The binder covers a patch of the archaeal large ribosomal subunit protein uL23 where a strand of small hydrophobic residues runs between a positively charged helix and a loop bearing serine, glycine and leucine.

Target sequence: MEKKARPASVWGAKKSAGRAAGRAETSSSFDPYAVLKAPLSTEKSIRQIEFENKLVFAVDRSATKRDVKRAVEQLFKVKVAAVNIQNAFQGTKRAYVRLASGSLASDVSADLGLI

Starting antibody Fv, numbered sequentially along each chain: VH: QVQLVQSGAEVKKPGSSVKVSCKASGYTDFDNLIHWVRQAPGQGLEWIGYIDIEFGTAEYNQKFKDKATITADESTNTAYMELSSLRSEDTAVYYCAREYYGFSYWGQGTLVTVSS VL: DIQMTQSPSTLSASVGDRVTITCSASSSVKVLHWYQQKPGKAPKLLIYTASNLQSGVPARFSGSGSGTEFTLTISSLQPDDFATYYCHQESLDSATFGQGTKVEVK

Predicted complex (target, then binder):
């Protein structure tokens, strides 16, 4: 059983605030939090933030590369240069999201409390 | 090894259009964005816009939104930029560039000359 | 739009000189790159994100700065370094180049 109290609290707060803002605006057919389930902060993903300008998310099993790009760009106001999808053990899906050079993964990660 | 090869020089009359190609080869896993930059004779560099070659989605500098149309063909790994309603001030070298920590890979440039 | 102003516009220098080129932004910039361009050639990336040396670029090139002020330094100018240098900011909605600095032989 994993313990995720600290990252989940920051992510949970942003998720709650984002969904409230979306409901205050007119209806939207796209919910980025249905796509992005949680940011990952493993040793490998931290190195990818620093050296590859990449973020790693657990994503919905039905999420496509296009869904992930759209969700990340909308939530973090960044531009995405590439998305790679990996099916992880126990049926979880991971997305590796490289940001365009005009956007810093370190800034996004700091906002999320990952670093 | 990333390489960008552009189509050859063009001479055009005012009011016509031109389509410049940029074929990308090499590693693409982390570099889906192709940018277009122009440089008028004796002048500096001016960013036009980019395209995500995988999804075909383009973004533009507002200055060029009514001048340039950027498209892509993922199957040939080629980006295109069409310039419409050409005027003499559109005479420039047009570069494509691939993003990987800044614009680290550039095409050789395509000279477009607009003269009556 | 963020305006980028380079100083000086032209610089006369000799081989062995320390050369400093500055780039000033009209508002704060987080991502700035430096390029070298020789006549008839495409620009070549030297420094990305203010201070990171691009692979294959000689160690005599360095970058520093943050916010609105950025500097490119060539510690000991070589014959191959006579060229035009551009700074380049990137943000979500724009990419802006400085007007360039020509480094020419004294």
């Amino acid at each position: 059983m994993e313990k995720k109290a600290r990252p989940a609290s920051v992510w949970g707060a942003k998720k709650s605030a984002g969904r409230a803002a979306g409901r205050a605006e007119t209806s939207s057919s796209f919910d980025p939090y249905a796509v992005l389930k949680a940011p990952l902060s493993t040793e490998k993903s931290i190195r990818q933030i620093e050296f590859e300008n990449k973020l790693v998310f657990a994503v919905d099993r039905s999420a496509t590369k296009r869904d992930v790009k759209r969700a990340v760009e909308q939530l973090f106001k960044v531009k995405v240069a590439a998305v790679n999808i990996q099916n992880a053990f126990q049926g979880t899906k991971r997305a590796y999201v490289r940001l365009a050079s005009g956007s810093l993964a370190s800034d996004v990660s700091a906002d999320l409390g990952l670093i | 090894q990333v390489q960008l090869v552009q189509s050859g020089a063009e001479v055009k009359k005012p009011g016509s259009s031109v389509k410049v190609s940029c074929k990308a080869s090499g590693y693409t896993d982390f570099d889906n964005l192709i940018h277009w930059v122009r440089q008028a004779p004796g002048q500096g560099l001016e960013w036009i816009g980019y395209i995500d070659i995988e999804f075909g989605t383009a973004e533009y500098n507002q200055k060029f939104k009514d001048k340039a149309t950027i498209t892509a063909d993922e199957s040939t790994n080629t980006a295109y930029m069409e310039l419409s309603s050409l005027r003499s001030e559109d005479t420039a070298v047009y570069y494509c560039a691939r993003e990987y920590y800044g614009f680290s890979y550039w095409g050789q440039g395509t000279l477009v000359t607009v003269s009556s | 739009d963020i305006q980028m102003t380079q100083s000086p516009s032209t610089l006369s220098a000799s081989v062995g000189d320390r050369v400093t080129i500055t780039c000033s932004a009209s508002s704060s910039v987080k991502v700035l790159h430096w390029y070298q361009q020789k006549p008839g050639k495409a620009p070549k990336l030297l420094i990305y994100t203010a201070s990171n040396l691009q692979s294959g670029v000689p160690a005599r090139f360095s970058g520093s700065g943050s916010g609105t002020e950025f500097t490119l330094t060539i510690s000991s100018l070589q014959p191959d370094d006579f060229a035009t240098y551009y700074c380049h900011q990137e943000s979500l909605d724009s990419a802006t180049f400085g007007q360039g600095t020509k480094v020419e032989v004294k």

All complexes were modeled, and all binding outcomes were predicted from them rather than measured. Each design was built on and compared with the best one so far, called the reference.

## Design 1: across the heavy chain

The heavy-chain mutations were N32->D, D52->Y, T57->L and Y100->N. N32 had hydrogen-bonded to target A81, D52 had paired with target K69, which T57 grazed, and Y100 had rested against target R98. The design ranked far worse. It could not be placed reliably, leaving the cause unresolved.

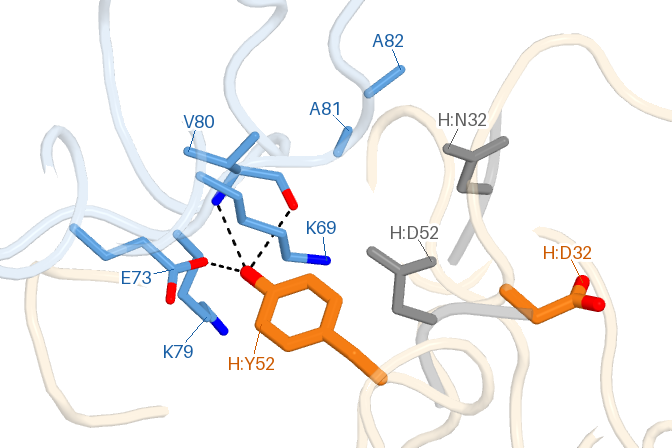
Heavy-chain D52->Y and N32->D, old side chains gray and new ones orange, beside target K69, K79 and A81 in blue. Only one of the repeated predictions is pictured each time, with dashes for its possible hydrogen bonds; the text counts only contacts that most of the models share.

## Design 2: H1, H3 and L3

Heavy-chain D29->F, F30->T and Y101->G replaced residues hydrogen-bonded to target N84, R98 and the F51/E52 backbone, respectively. Light-chain L92->P replaced a leucine lying along target K77, V78 and K79. Predicted affinity was lower, with no dependable complex to explain why.

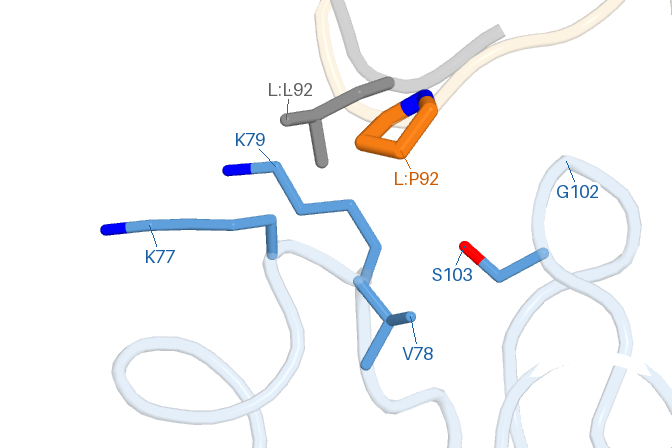
Light-chain L92->P beside target K77, V78 and K79.

## Design 3: two aromatics and an aspartate

Heavy-chain F30->T, D52->T and Y101->A altered residues that had bonded to target R98, K69 and F51/E52, respectively. This design ranked better and became the reference.

Heavy-chain T30 and A101 made no lasting contacts, and N32 lost a backbone hydrogen bond, but T52 settled against target A81. Heavy-chain L33 also reached target A100, and F55 reached target V83. Nonpolar packing around the strand may have outweighed the lost polar bonds.

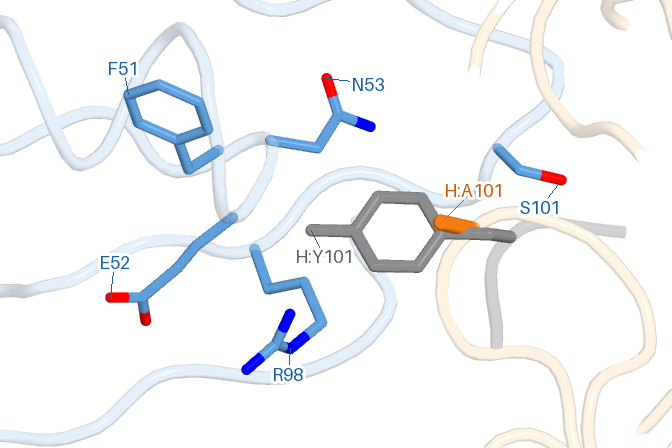
Heavy-chain Y101->A near target F51, E52 and R98.

## Design 4: position 31 in both chains

Heavy-chain D31->T changed a residue salt-bridged to target R98, and light-chain V31->T changed one nestled against target G102 and L104. Predicted affinity was far lower. No reliable pose emerged, though a hydroxyl may have been unwelcome beside the target's leucine.

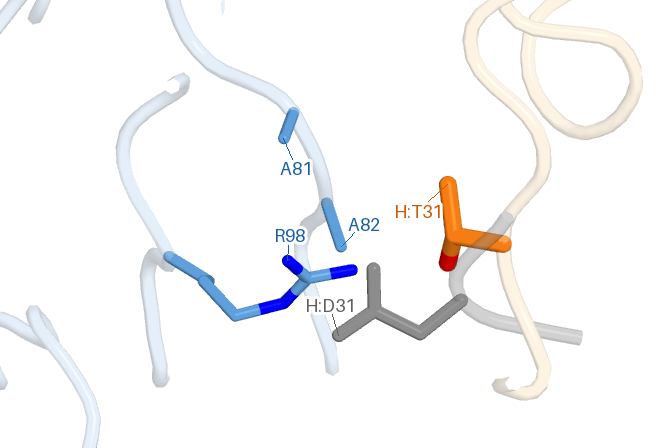
Heavy-chain D31->T beside target A81, A82 and R98.

## Design 5: aspartates in H2

Heavy-chain T52->D and E54->D replaced residues touching target A81 and hydrogen-bonding to the target V83 backbone, respectively. The pair ranked worse. D52 regained its salt bridge to target K69, but D54 only grazed target K65, and heavy-chain F55 left target V83. The recovered bonding apparently did not repay the lost strand contacts.

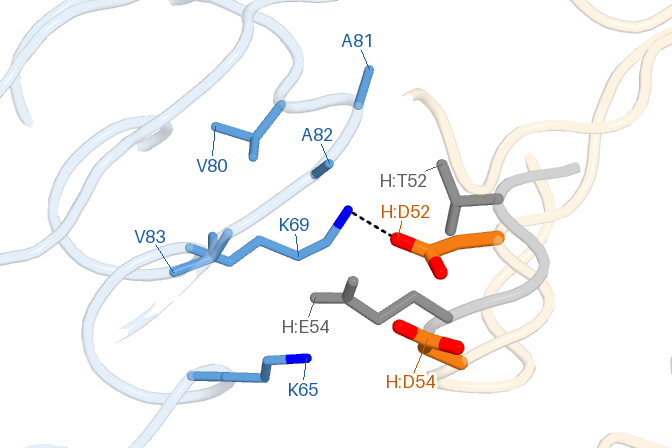
Heavy-chain E54->D and T52->D near target K65, K69, A81 and V83.

## Design 6: acids in H2 and H3

The heavy chain received T57->E and E99->D. T57 had only brushed target K69, while E99 had hydrogen-bonded to target S101. Predicted affinity was higher, and both mutations were kept.

E57 formed salt bridges with target R66 and K69, despite nearby target E73. D99 still bonded to target S101 and added a backbone hydrogen bond to target R98. Matching the helix's positive charge plausibly helped, although neither mutation was tested alone.

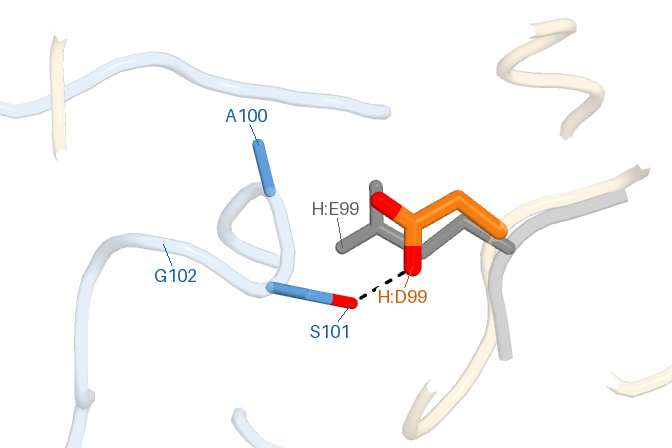
Heavy-chain E99->D beside target A100, S101 and G102.

## Design 7: H1, H2 and L3

Heavy-chain D31->S, L33->V and F55->M came with light-chain S91->T. D31 had paired with target R98, L33 had covered target A81 and A100, F55 had spanned helix and strand, and S91 had skimmed target G102. The result ranked far worse and lacked a reliable pose. Trimming two central hydrophobic side chains may have contributed.

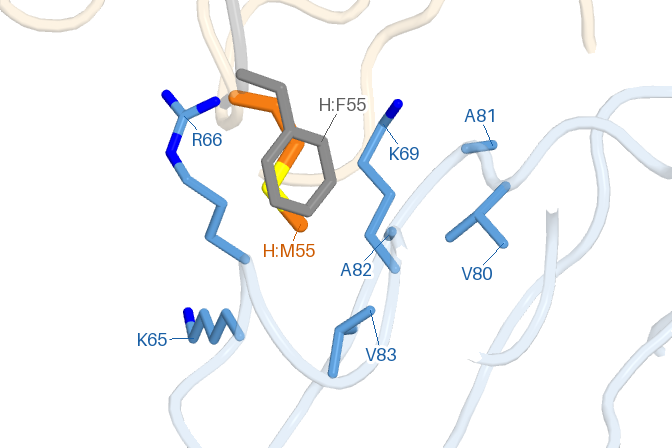
Heavy-chain F55->M among target K65, R66, K69 and V83.

## Design 8: charge and size

Heavy-chain D31->E, T52->V and E57->R changed the partners of target R98, A81 and R66/K69, respectively, while light-chain V31->F enlarged a residue against target S101, G102 and L104. Predicted affinity fell sharply. The pose was uncertain, but the basic helix would be expected to repel arginine.

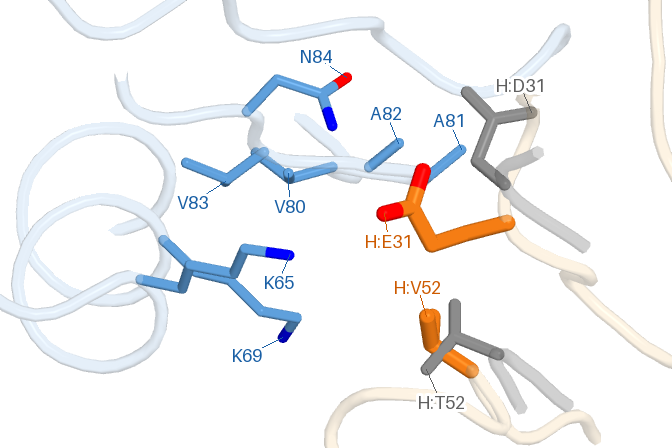
Heavy-chain D31->E and T52->V near target K69, A81 and A82.

## Design 9: the H1 aspartates

Heavy-chain D29->F and D31->N removed two negative charges. D29 had no stable contact in the reference, whereas D31 touched target A82 and formed a salt bridge with target R98. The design ranked better and was carried forward.

F29 found no steady partner, and N31 made only glancing contacts. Elsewhere, heavy-chain Y50 and D99 and light-chain T49 gained packing against target K79, S101 and L104, respectively. The salt bridge was evidently dispensable here, but contacts at the mutated positions did not explain the gain.

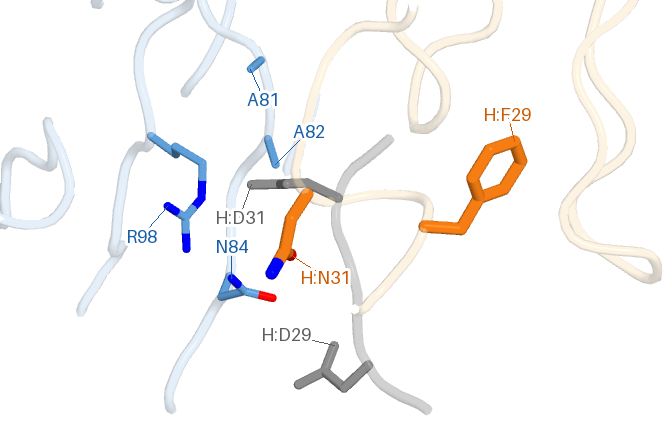
Heavy-chain D31->N and D29->F near target A82, N84 and R98.

## Design 10: H2, L2 and L3

Heavy-chain Y50->A removed a ring lying against target K79. Light-chain T49->I, S91->D and L92->I changed residues that touched target L104, grazed target G102 and covered target V78 and K79, respectively. Predicted affinity rose, making this the reference.

A50 had no persistent contact, D91 remained peripheral, I49 stayed against target L104, and I92 shifted to target K77 and V78. The isoleucines may have fitted these nonpolar surfaces better, though the four effects could not be separated.

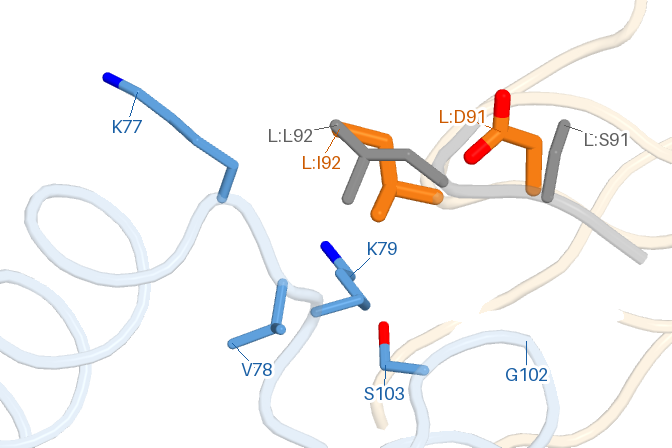
Light-chain L92->I and S91->D near target K77, V78, K79 and G102.

## Design 11: charges in H2 and L3

Heavy-chain T52->D, E54->D and E57->S altered a group holding the target's strand and its basic K65, R66, K69 and K79. Light-chain E90->K reversed the charge of a residue hydrogen-bonded to target S101. This ranked far worse, without a trustworthy pose. Giving up two glutamates against a basic surface was a plausible cause.

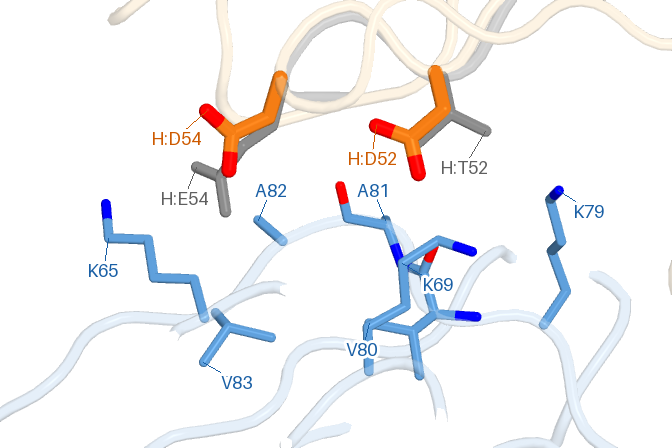
Heavy-chain E54->D and T52->D, laid onto the reference's pose, near target K65, K69 and A81.

## Design 12: revisiting starting residues

Heavy-chain N31->D, T52->D, E57->T and D99->E restored starting residues at positions contacting target R98, A81, R66/K69/K79 and S101, respectively. Predicted affinity was much lower. No dependable complex resulted, but undoing parts of three earlier gains probably accounted for the drop.

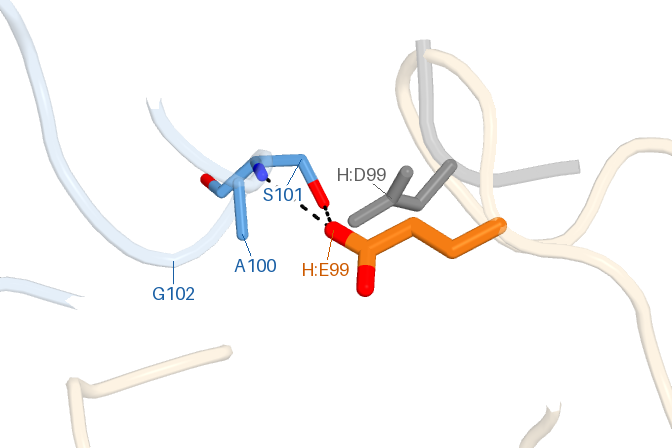
Heavy-chain D99->E beside target A100, S101 and G102.

## Design 13: H2, L1 and L3

Heavy-chain E54->D and F55->L changed residues linking the target's helix and strand. Light-chain K30->R and E90->A changed the partners of target D107 and S101. The combination ranked far worse.

D54 and R30 preserved their predecessors' contacts. However, L55 no longer reached target V83, A90 lost the hydrogen bond, and light-chain packing against target L104 disappeared, making the leucine and alanine the likelier causes.

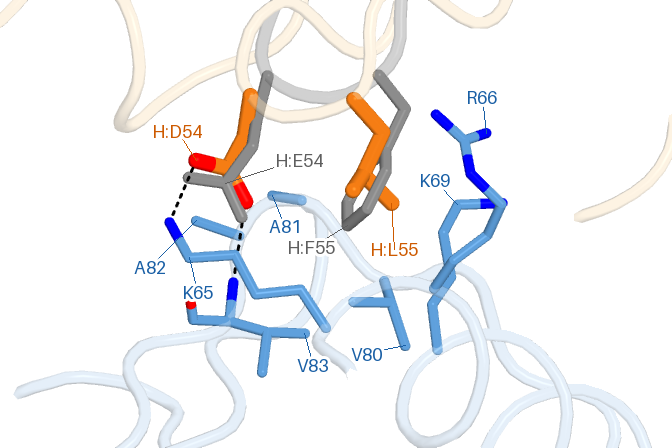
Heavy-chain F55->L and E54->D among target K65, R66, K69 and V83.

## Design 14: hydrophobic residues in H1

The heavy-chain mutations were T30->V and L33->F. T30 had brushed target A81 and A82, while L33 sat against target A81 and A100. Predicted affinity dropped steeply. F33 kept both contacts, but heavy-chain T52 and E54 lost their hold on the strand, suggesting that the larger ring displaced its neighbors.

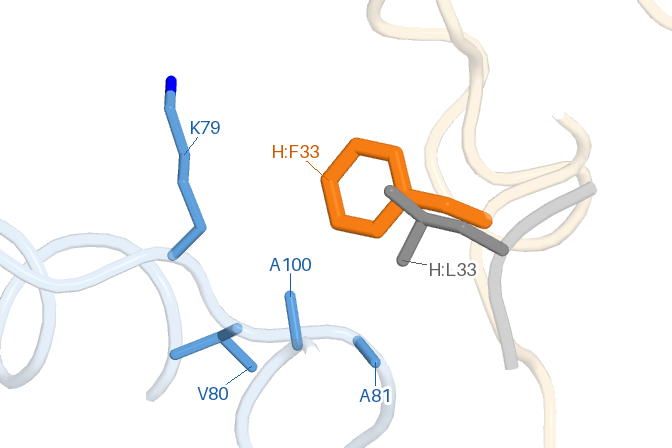
Heavy-chain L33->F beside target A81 and A100.

## Design 15: smaller residues in H1 and L3

Heavy-chain T30->A shortened a marginal strand contact, and light-chain E90->S shortened a hydrogen-bond partner of target S101. The design ranked far worse. S90 merely skimmed the loop, A30 had no steady contact, and heavy-chain E54 detached from the strand. Serine was probably too short, although a role for T30 could not be excluded.

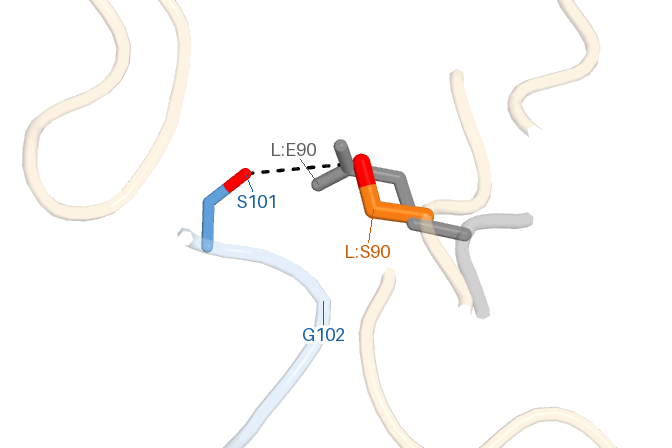
Light-chain E90->S beside target S101 and G102.

## Design 16: two aliphatic positions

Heavy-chain L33->A shrank the residue covering target A81 and A100, while light-chain I92->F enlarged the one against target K77 and V78. Predicted affinity was lower. A33 scarcely reached target A81, and F92 retained only target V78, so reduced packing at either site could have been responsible.

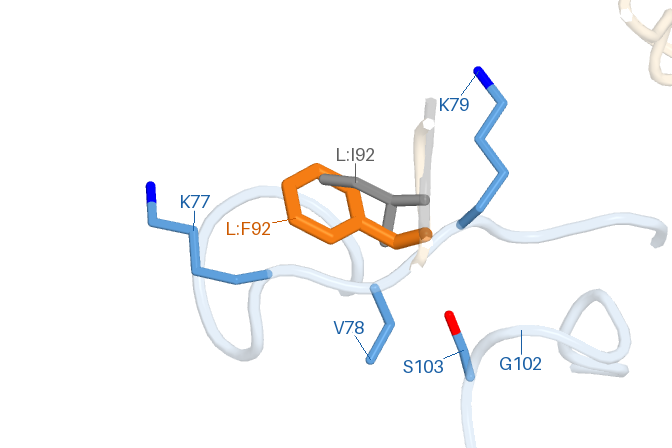
Light-chain I92->F near target K77, V78 and K79.

## Design 17: proline and methionine

Heavy-chain T52->P and Y100->M replaced a residue seated on target A81 and one lightly touching target F51 and R98. They ranked far worse. Both new residues made only slight contacts, and heavy-chain E57 lost its salt bridge to target K79. Proline may have distorted the H2 loop.

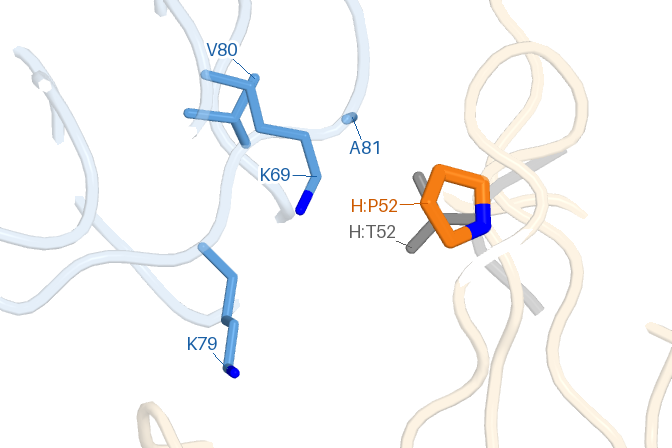
Heavy-chain T52->P near target K69, K79, V80 and A81.

## Design 18: tryptophan and aspartate

Heavy-chain F55->W enlarged the ring against target K65, R66, K69 and V83, and light-chain I92->D put a charge where isoleucine had met target K77 and V78. Predicted affinity was far lower.

W55 kept its packing and added hydrogen bonds to the target V80 and A81 backbone, while D92 lost steady contact. Losing the isoleucine seemed the likelier cause, but tryptophan was never tested alone.

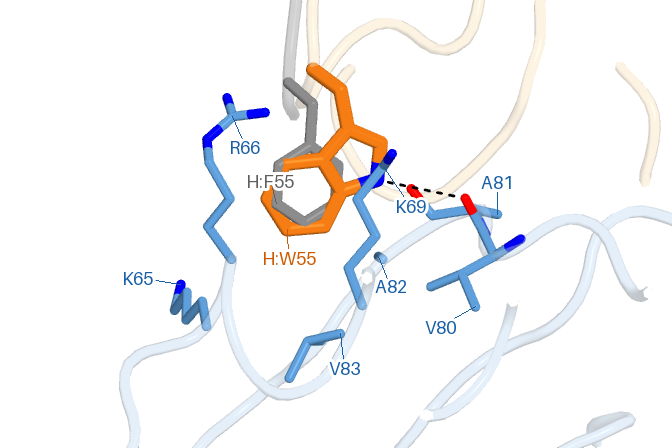
Heavy-chain F55->W among target K65, R66, K69, V80, A81 and V83.

## What the predictions favor

Design 10 was the best overall and ranked far better than the start, with a confidently modeled interface. It carried heavy-chain D29->F, F30->T, D31->N, Y50->A, D52->T, T57->E, E99->D and Y101->A, plus light-chain T49->I, S91->D and L92->I.

Final sequence: VH: QVQLVQSGAEVKKPGSSVKVSCKASGYTFTNNLIHWVRQAPGQGLEWIGAITIEFGEAEYNQKFKDKATITADESTNTAYMELSSLRSEDTAVYYCARDYAGFSYWGQGTLVTVSS VL: DIQMTQSPSTLSASVGDRVTITCSASSSVKVLHWYQQKPGKAPKLLIYIASNLQSGVPARFSGSGSGTEFTLTISSLQPDDFATYYCHQEDIDSATFGQGTKVEVK

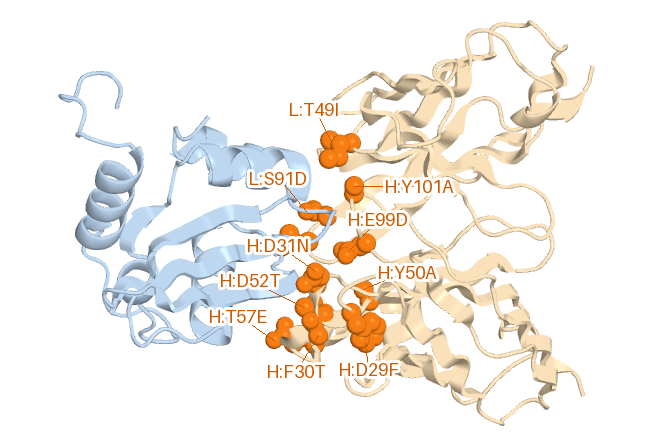
The whole final complex, with the target pale blue, the binder pale orange and side chains differing from the start as orange spheres.

Because mutations always came in groups, preferences at single positions remain inferences. The predictions favored acids facing the target's basic residues: heavy-chain E54 at target K65, E57 at target R66, K69 and K79, and E59 at target K79. Over the strand, they favored close packing from heavy-chain L33, T52 and aromatic F55, while neutral heavy-chain N31 sufficed beside target R98.

Around the target's loops, the favored arrangement placed hydrogen-bond acceptors, heavy-chain D99 and light-chain E90, at target S101. Branched nonpolar light-chain V31 and I49 covered target L104, light-chain I92 met target K77 and V78, and light-chain K30 paired with target D107.

The predictions argued against resizing heavy-chain L33, shrinking F55, replacing E57, or exchanging T52 for aspartate or proline. In the light chain, they disfavored shortening E90, reversing its charge, or putting an acid at position 92.